A tyrosine on one of the target's helices is the landmark of this site, and the starting antibody gathers its first and second heavy-chain loops around the ring. The target is a lysozyme inhibitor LprI-like N-terminal domain-containing protein from the Bacteroidota/Chlorobiota group, and the binder is an Fv. All structures and outcomes here come from computed models of the complex, not from measurements.

Target sequence: MKLVFIALFCFSLNAVAQTQTELNQDAYAEFAEADKELNNVYQNILKTYKSDSQFISKLKSTQRIWIEFRNAELEMKFPRKDKSYYGSSYPMCKALYLKELTEERTKKLKVWLSGIQEGDVCQGSVKSV

Starting design: VH: QVQLQESGAGLVKPSETLSLTCGVAGGFIFNQKWSWIRQPPGKGLEWIGEIRYPYLTNYNPSLKSRVTISVDTSKSQFSLKLSSVTAADTAVYYCARGAQLQSGFSYLAYWGQGTLVTVSS VL: DIQMTQSPSILSASVGDRVTITCRASQSDIYNLAWYQQKPGKAPTLVIYDVDDRYSGVPSRFSGTESGTEFTLTISSLQPDDFATYYCQQYDDDRLTFGQGTKLEIK

A model of the two together, with the target as the first chain:
């Protein structure tokens, strides 16, 4: 009787909820997908603007700086040296912040793929539609 | 600057597990790619695999059934285990770290000095 | 899988020569390619990344170019320090692939 109840109870508990480890992994997977989308947008801009060597040079250098900025933003948000201060959800929170920054960057870079109206005095290097 | 140094046993018996660690000095560990590469004597470079800390591993398909790469942040180390070794696994083993992630993948800007592992009875 | 076929396997040249080493990708639209230099008994060192960008401290005599599926490392005036083995490496997918290497020898 007791062994049967313990076994059934254990099976039920295992089927019900995500652990914090699983939540951390899921958050990182969401960030990794956002990072993949940014890379896809970046590669498409390189392809679309291949003949504009000055823009391509500046795009490459700007994106290298932005990656360093993204890392620095994470350190600013979670500055404590003793990481146990942040608790078991800390990996999840880091991943979600990186995802936010990454999606924001993707939105900005997508302007170079969609283009803007010809005659905009602020057009710069962005292609015309 | 990131500095990398391999350590571990230089001699491993056939069928045993090759185990190496790479000490990491400097640099940010989270969301960075940490790689292992090997070079058999007189031959070219072969990528073994990587971990994008903390969760994303990616292994060379020809080796993946025998490879585990892991990170110990408390010791600032990442490790390679290669199980069931044979003489064909004799090589210089390098650890390395990617410099940037614009494509989601990276070139290897920082290399350890390399350590020879000989598989011999 | 993206395969990189490197040629020649061995290249003999003299100090002052202009040399080229070629790496051919098995597919088009490769944007992520690096070149490494390796001297005997030493780890590889990065020379060129992203096809044509020199890594910090690399002399200006090193350059990278592409045409279609072919990638070329050029050394415009060979110096004694440049005799080494050179590897290309692609990173356009989740499997890093090296070329077979080109040994650059003194003639």
């Amino acid at each position: 009787m007791k062994l049967v109840f313990i076994a059934l109870f254990c099976f039920s508990l295992n089927a019900v909820a995500q652990t914090q480890t699983e939540l951390n992994q899921d958050a990182y997977a969401e960030f990794a997908e956002a990072d993949k989308e940014l890379n896809n947008v970046y590669q498409n801009i390189l392809k679309t603007y291949k003949s504009d060597s000055q823009f391509i040079s500046k795009l490459k250098s700007t994106q290298r700086i932005w990656i360093e900025f993204r890392n620095a933003e994470l350190e600013m948000k979670f500055p404590r040296k003793d990481k146990s201060y942040y608790g078991s959800s800390y990996p999840m929170c880091k991943a979600l912040y990186l995802k936010e920054l990454t999606e924001e960057r993707t939105k900005k870079l997508k302007v170079w793929l969609s283009g803007i109206q010809e005659g905009d005095v602020c057009q710069g290097s962005v292609k015309s539609v | 600057q990131v500095q990398l140094q391999e350590s571990g046993a230089g001699l491993v018996k056939p069928s045993e597990t090759l185990s190496l660690t790479c000490g990491v000095a400097g640099g940010f560990i989270f969301n960075q790619k940490w790689s292992w590469i090997r070079q058999p004597p007189g031959k070219g470079l072969e990528w073994i695999g990587e971990i994008r800390y903390p969760y994303l591993t990616n292994y060379n398909p020809s080796l993946k059934s025998r490879v585990t790469i892991s990170v110990d942040t408390s010791k600032s180390q990442f490790s390679l285990k290669l199980s069931s070794v044979t003489a064909a696994d004799t090589a210089v083993y390098y650890c390395a770290r990617g410099a940037q992630l614009q494509s989601g993948f990276s070139y290897l800007a920082y290399w350890g000095q390399g350590t020879l592992v000989t598989v011999s009875s | 899988d993206i395969q990189m076929t490197q040629s020649p396997s061995i290249l003999s040249a003299s100090v002052g020569d202009r040399v080229t080493i070629t790496c051919r990708a098995s597919q088009s639209d490769i944007y992520n390619l690096a070149w490494y230099q390796q001297k005997p008994g030493k780890a590889p060192t990065l020379v060129i990344y992203d096809v044509d960008d020199r890594y910090s401290g690399v002399p200006s005599r090193f350059s990278g170019t592409e045409s279609g599926t072919e990638f070329t490392l050029t050394i415009s005036s060979l110096q004694p320090d440049d005799f080494a083995t050179y590897y290309c490496q692609q990173y356009d997918d989740d499997r890093l692939t090296f070329g077979q290497g080109t040994k650059l020898e003194i003639k």

Numbering is sequential along each chain. Binder residues carry H: (heavy) or L: (light), and target residues have no prefix. The landmark is Tyr28, surrounded by H:Phe30, H:Asn31, H:Arg52, H:Pro54, H:Tyr55 and H:Leu56. The light chain brings acidic and aromatic side chains to a basic surface formed by Lys47, Lys50, Lys60 and Arg64.

## Variant 1: H:Phe105

With H:p.Phe105Tyr in place, the target is predicted to be engaged better than by the starting design. In CDR-H3, the phenylalanine has no lasting partner, whereas the tyrosine rests against Asn39. Nearby, H:Ser103 gains a hydrogen bond to the Lys36 backbone. A ring with a hydroxyl probably suits this polar stretch of helix better. This variant becomes the current lead.

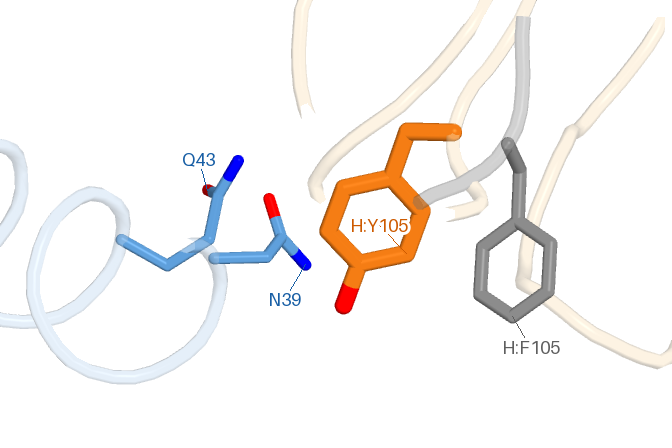
H:p.Phe105Tyr beside Asn39 and Gln43, with the old side chain gray, the new one orange and target residues blue. Dashes in these pictures mark polar contacts in a single prediction; the text counts only contacts that most of the models share.

## Variant 2: H:Tyr105 and L:Asp53

Modelling places H:p.Tyr105Trp with L:p.Asp53Glu about level with the current lead. The tryptophan hydrogen-bonds to Asn39 and extends to Tyr42 and Gln43. In CDR-L2, the longer glutamate keeps the salt bridge to Arg64 but gives up the one to Lys60. Gains and losses may cancel, and neither substitution is kept.

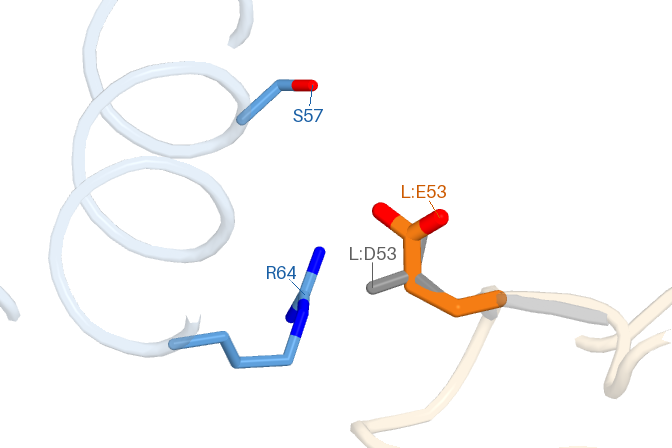
L:p.Asp53Glu near Ser57 and Arg64, with the old binder laid onto the new pose.

## Variant 3: H:Pro54

With H:p.Pro54Asn, the Fv is expected to rank far below the current lead as a binder. The proline lies against Tyr28, and with asparagine the complex can no longer be modelled reliably. Proline offers a nonpolar face and restricts the backbone, so it may both cover Tyr28 and shape CDR-H2. It stays.

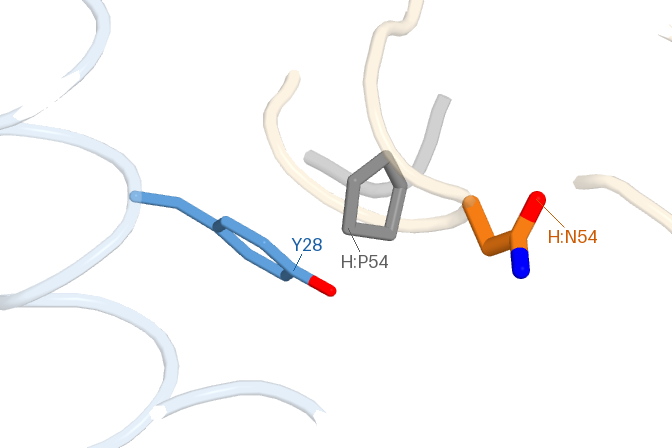
H:p.Pro54Asn next to Tyr28.

## Variant 4: H:Arg52

The H:p.Arg52Ile variant's predicted engagement with the target fades sharply. This CDR-H2 arginine forms a salt bridge with Asp35, which a short, uncharged isoleucine cannot replace. No trustworthy binding arrangement emerges, so blaming the lost charge pair is an inference. The arginine is retained.

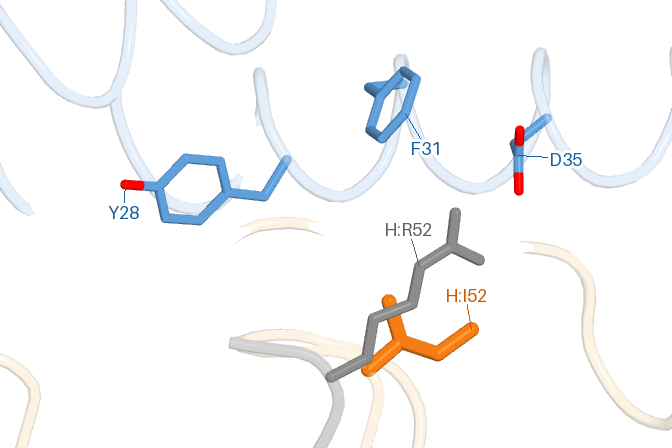
H:p.Arg52Ile among Tyr28, Phe31 and Asp35 of the target.

## Variant 5: L:Tyr31 and L:Asp52

With L:p.Tyr31Phe and L:p.Asp52Asn in place, the modelled Fv engages the target better than the current lead does. The CDR-L1 tyrosine only grazes Gln43 and Lys47, while phenylalanine settles against Leu46 and Lys47. In CDR-L2, asparagine turns a marginal contact with Lys60 into a hydrogen bond. L:Asp29 also gains salt bridges to Lys47 and Lys50, although L:Tyr49 loses its hydrogen bond to Arg64.

Leucine and the hydrocarbon stem of lysine are natural partners for a ring, but the credit cannot be divided between the substitutions. Both are carried forward.

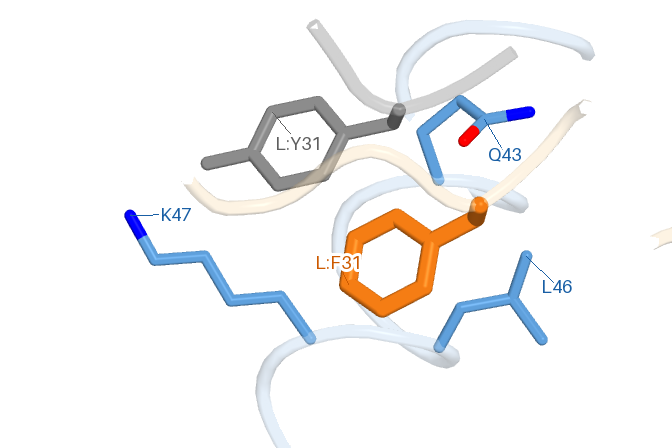
L:p.Tyr31Phe beside Gln43, Leu46 and Lys47.

## Variant 6: L:Asp92

The prediction for L:p.Asp92Tyr places it above the current lead. The CDR-L3 aspartate hardly reaches Gln43, whereas tyrosine lies against it, plausibly because a broad ring offers the glutamine more surface. Across the interface, H:Phe30 picks up Ala95, while some other heavy-chain contacts lapse, including a hydrogen bond from H:Ser103 to Asp35. The substitution joins the current lead.

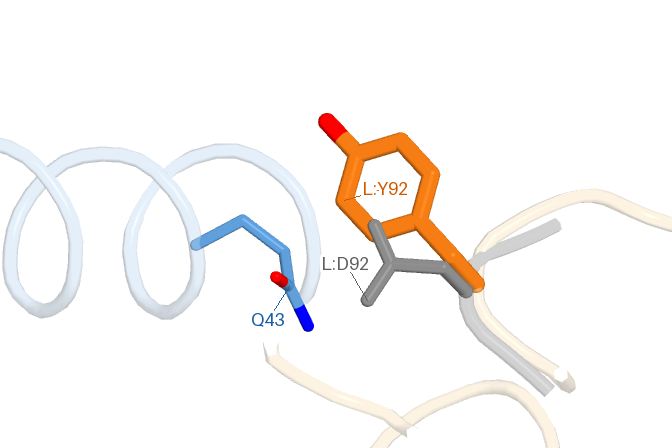
L:p.Asp92Tyr next to Gln43.

## Variant 7: L:Asp29 and L:Asp53

With L:p.Asp29Thr and L:p.Asp53Trp, predicted binding ranks far below that of the current lead. Threonine lets go of Lys47 and Lys50. Tryptophan still leans on Arg64, but the salt bridges to Lys60 and Arg64 are gone. Removing negative charge opposite such a basic surface is the likely cost, though the share of each substitution is unknown. Both aspartates stay.

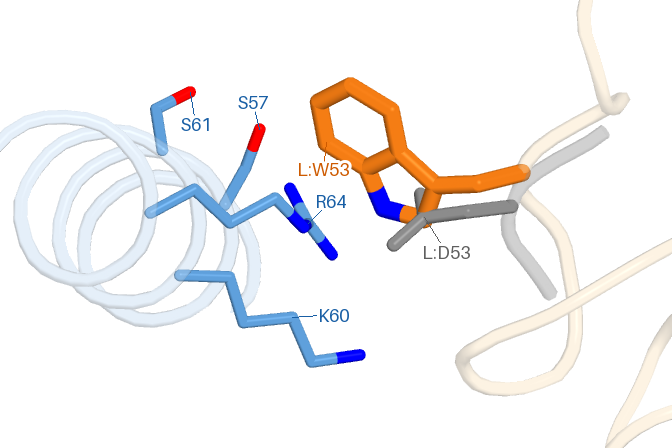
L:p.Asp53Trp among Ser57, Lys60, Ser61 and Arg64.

## Variant 8: H:Ser103 and L:Phe31

For H:p.Ser103Gly with L:p.Phe31Tyr, computed engagement remains roughly steady. The CDR-H3 serine only brushes Asp35, Asn39 and Ile67, while glycine hydrogen-bonds to Asp35 through its backbone. The restored light-chain tyrosine keeps Leu46 and Lys47 but drops Lys50. The substitutions may offset each other or may both matter little, and the current lead is unchanged.

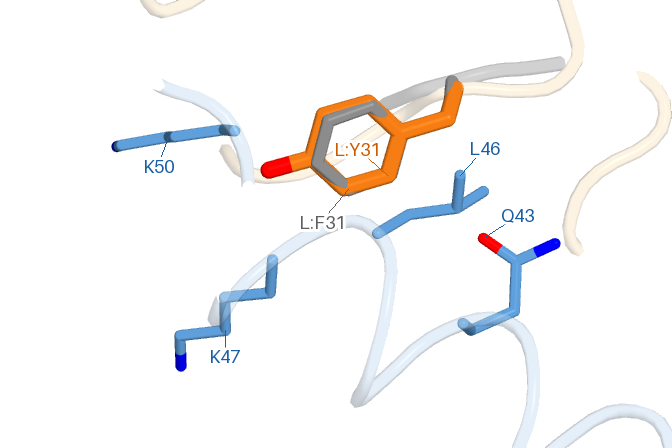
L:p.Phe31Tyr beside Gln43, Leu46, Lys47 and Lys50.

## Variant 9: H:Ala99

With H:p.Ala99Lys in place, the target is predicted to be engaged about as well as by the current lead. Neither side chain makes a persistent target contact from this CDR-H3 position, which probably explains why the added length and charge make so little difference. Alanine remains.

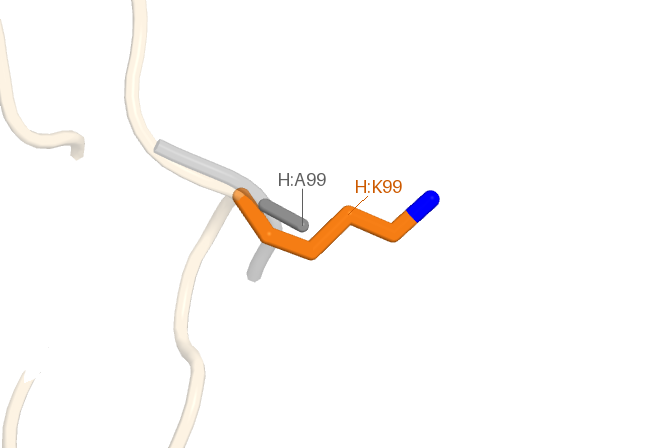
H:p.Ala99Lys, with no target residue close enough to be drawn.

## Variant 10: H:Tyr55 and H:Ser103

Modelling puts H:p.Tyr55Gly with H:p.Ser103Ala far below the current lead. The CDR-H2 tyrosine spans Asn24, Gln25 and Tyr28, and glycine holds none of them. H:Phe30 also slips off Pro91 and Ala95. Alanine gains contact with Asp35, including a backbone hydrogen bond, so the missing ring is the likelier cause. Neither substitution is adopted.

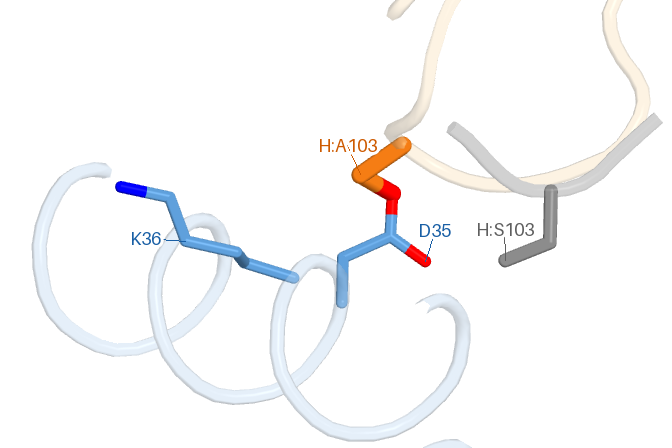
H:p.Ser103Ala near Asp35 and Lys36, with the old binder laid onto the new pose.

## Variant 11: H:Tyr55 and L:Asn52

With H:p.Tyr55Trp and L:p.Asn52Tyr, the Fv is expected to rank far below the current lead as a binder. Tryptophan keeps the tyrosine's partners and adds Pro91, but the pose shifts and H:Phe30 loses Tyr28, Pro91 and Ala95. In the light chain, the hydrogen bond to Lys60 dwindles to a glancing touch. The larger indole may crowd H:Phe30 out, although either substitution could drive the shift. Both are set aside.

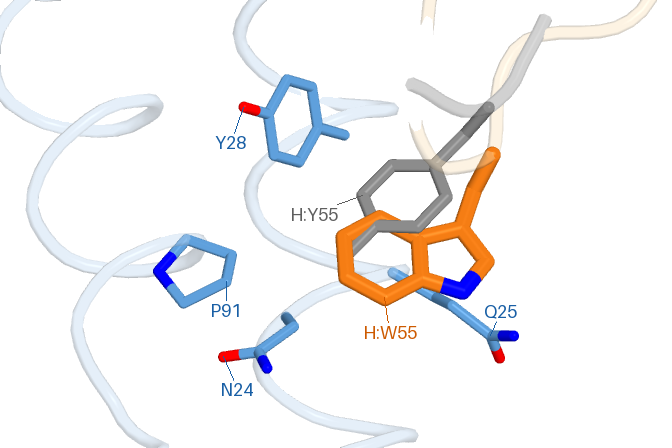
H:p.Tyr55Trp among Asn24, Gln25, Tyr28 and Pro91.

## Variant 12: L:Phe31 and L:Tyr92

For L:p.Phe31Ile with L:p.Tyr92Asp, predicted engagement falls steeply. Isoleucine retains Leu46 and Lys47 but not Lys50, and aspartate leaves Gln43, only skimming Lys47. The return to aspartate undoes the gain of variant 6 and probably explains part of the drop, while isoleucine's own effect is not isolated. The current lead keeps both rings.

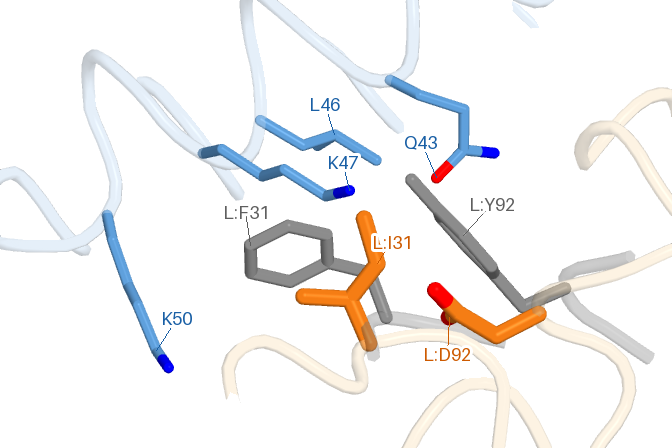
L:p.Phe31Ile and L:p.Tyr92Asp beside Gln43, Leu46, Lys47 and Lys50.

## Variant 13: H:Tyr55

With H:p.Tyr55Asn in place, modelled engagement is far worse than for the current lead. Asparagine gives up Asn24, Gln25 and Tyr28, and H:Phe30 loses Pro91, Lys94 and Ala95. New contacts from H:Tyr53 to Tyr28 and from H:Pro54 to Gln25 do not compensate. This variant isolates the position, and suggests that the tyrosine both covers the helix and helps seat H:Phe30. The tyrosine stays.

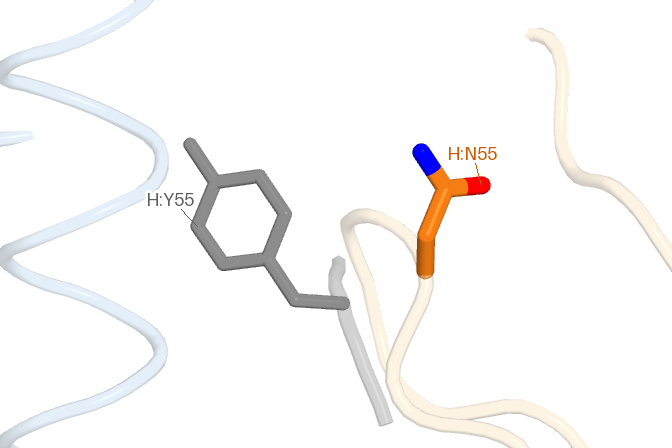
H:p.Tyr55Asn, with the old binder laid onto the new pose and no target residue near enough to be drawn.

## Variant 14: H:Tyr55 and H:Ser103

The prediction for H:p.Tyr55Ile with H:p.Ser103Thr places it below the current lead. Isoleucine holds Gln25 and Tyr28 but misses Asn24, and H:Phe30 loses Pro91. Threonine nestles against Asp35, Leu38 and Ile67. The drop is milder than in the other variants replacing H:Tyr55, perhaps because isoleucine partly stands in for the ring, or because threonine compensates. Neither is kept.

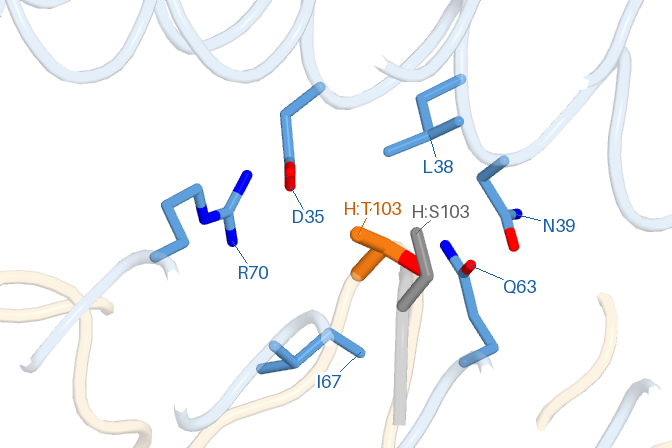
H:p.Ser103Thr among Asp35, Leu38, Asn39, Gln63, Ile67 and Arg70.

## The resulting design

The best design overall is variant 6, carrying H:p.Phe105Tyr, L:p.Tyr31Phe, L:p.Asp52Asn and L:p.Asp92Tyr. Its interface is modelled with confidence, and it is predicted to bind far better than the starting design.

Final design: VH: QVQLQESGAGLVKPSETLSLTCGVAGGFIFNQKWSWIRQPPGKGLEWIGEIRYPYLTNYNPSLKSRVTISVDTSKSQFSLKLSSVTAADTAVYYCARGAQLQSGYSYLAYWGQGTLVTVSS VL: DIQMTQSPSILSASVGDRVTITCRASQSDIFNLAWYQQKPGKAPTLVIYDVNDRYSGVPSRFSGTESGTEFTLTISSLQPDDFATYYCQQYYDDRLTFGQGTKLEIK

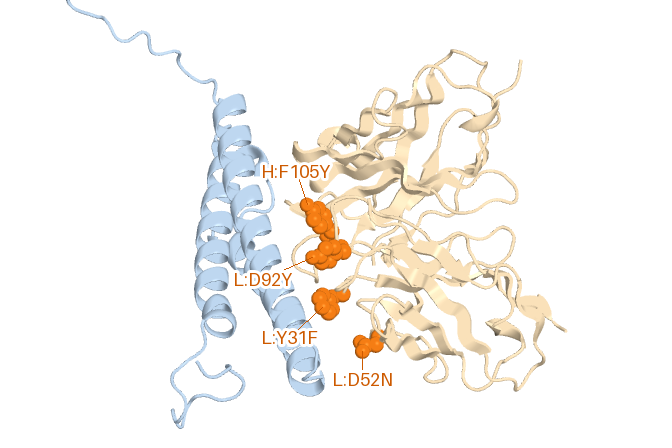
The whole final complex, with the target pale blue, the binder pale orange and the side chains that differ from the start as orange spheres.

## What this target wants

Around Tyr28, the predictions favor a close-fitting heavy-chain cluster: tyrosine at H:55 along Asn24 and Gln25, proline at H:54, and arginine at H:52 paired with Asp35. H:Phe30 is never substituted, but its contacts with Pro91 and Ala95 repeatedly disappear in poorer variants.

On the basic surface, they favor keeping the acids L:Asp29 and L:Asp53, with L:Asp50 also pairing with Arg64. Not every position needs a charge, since neutral L:Asn52 at Lys60 is favored in combination with L:Phe31 against Leu46, Lys47 and Lys50. Tyrosine is preferred to aspartate at L:92, facing Gln43, and to phenylalanine at H:105, although the latter is not a steady contact in the final model.

The predictions argue against shrinking H:Tyr55, replacing H:Pro54 or H:Arg52, or removing L:Asp29 and L:Asp53 together. Bulk alone is also a poor guide, as no variant introducing tryptophan improves predicted binding, even where the larger ring touches more of the target.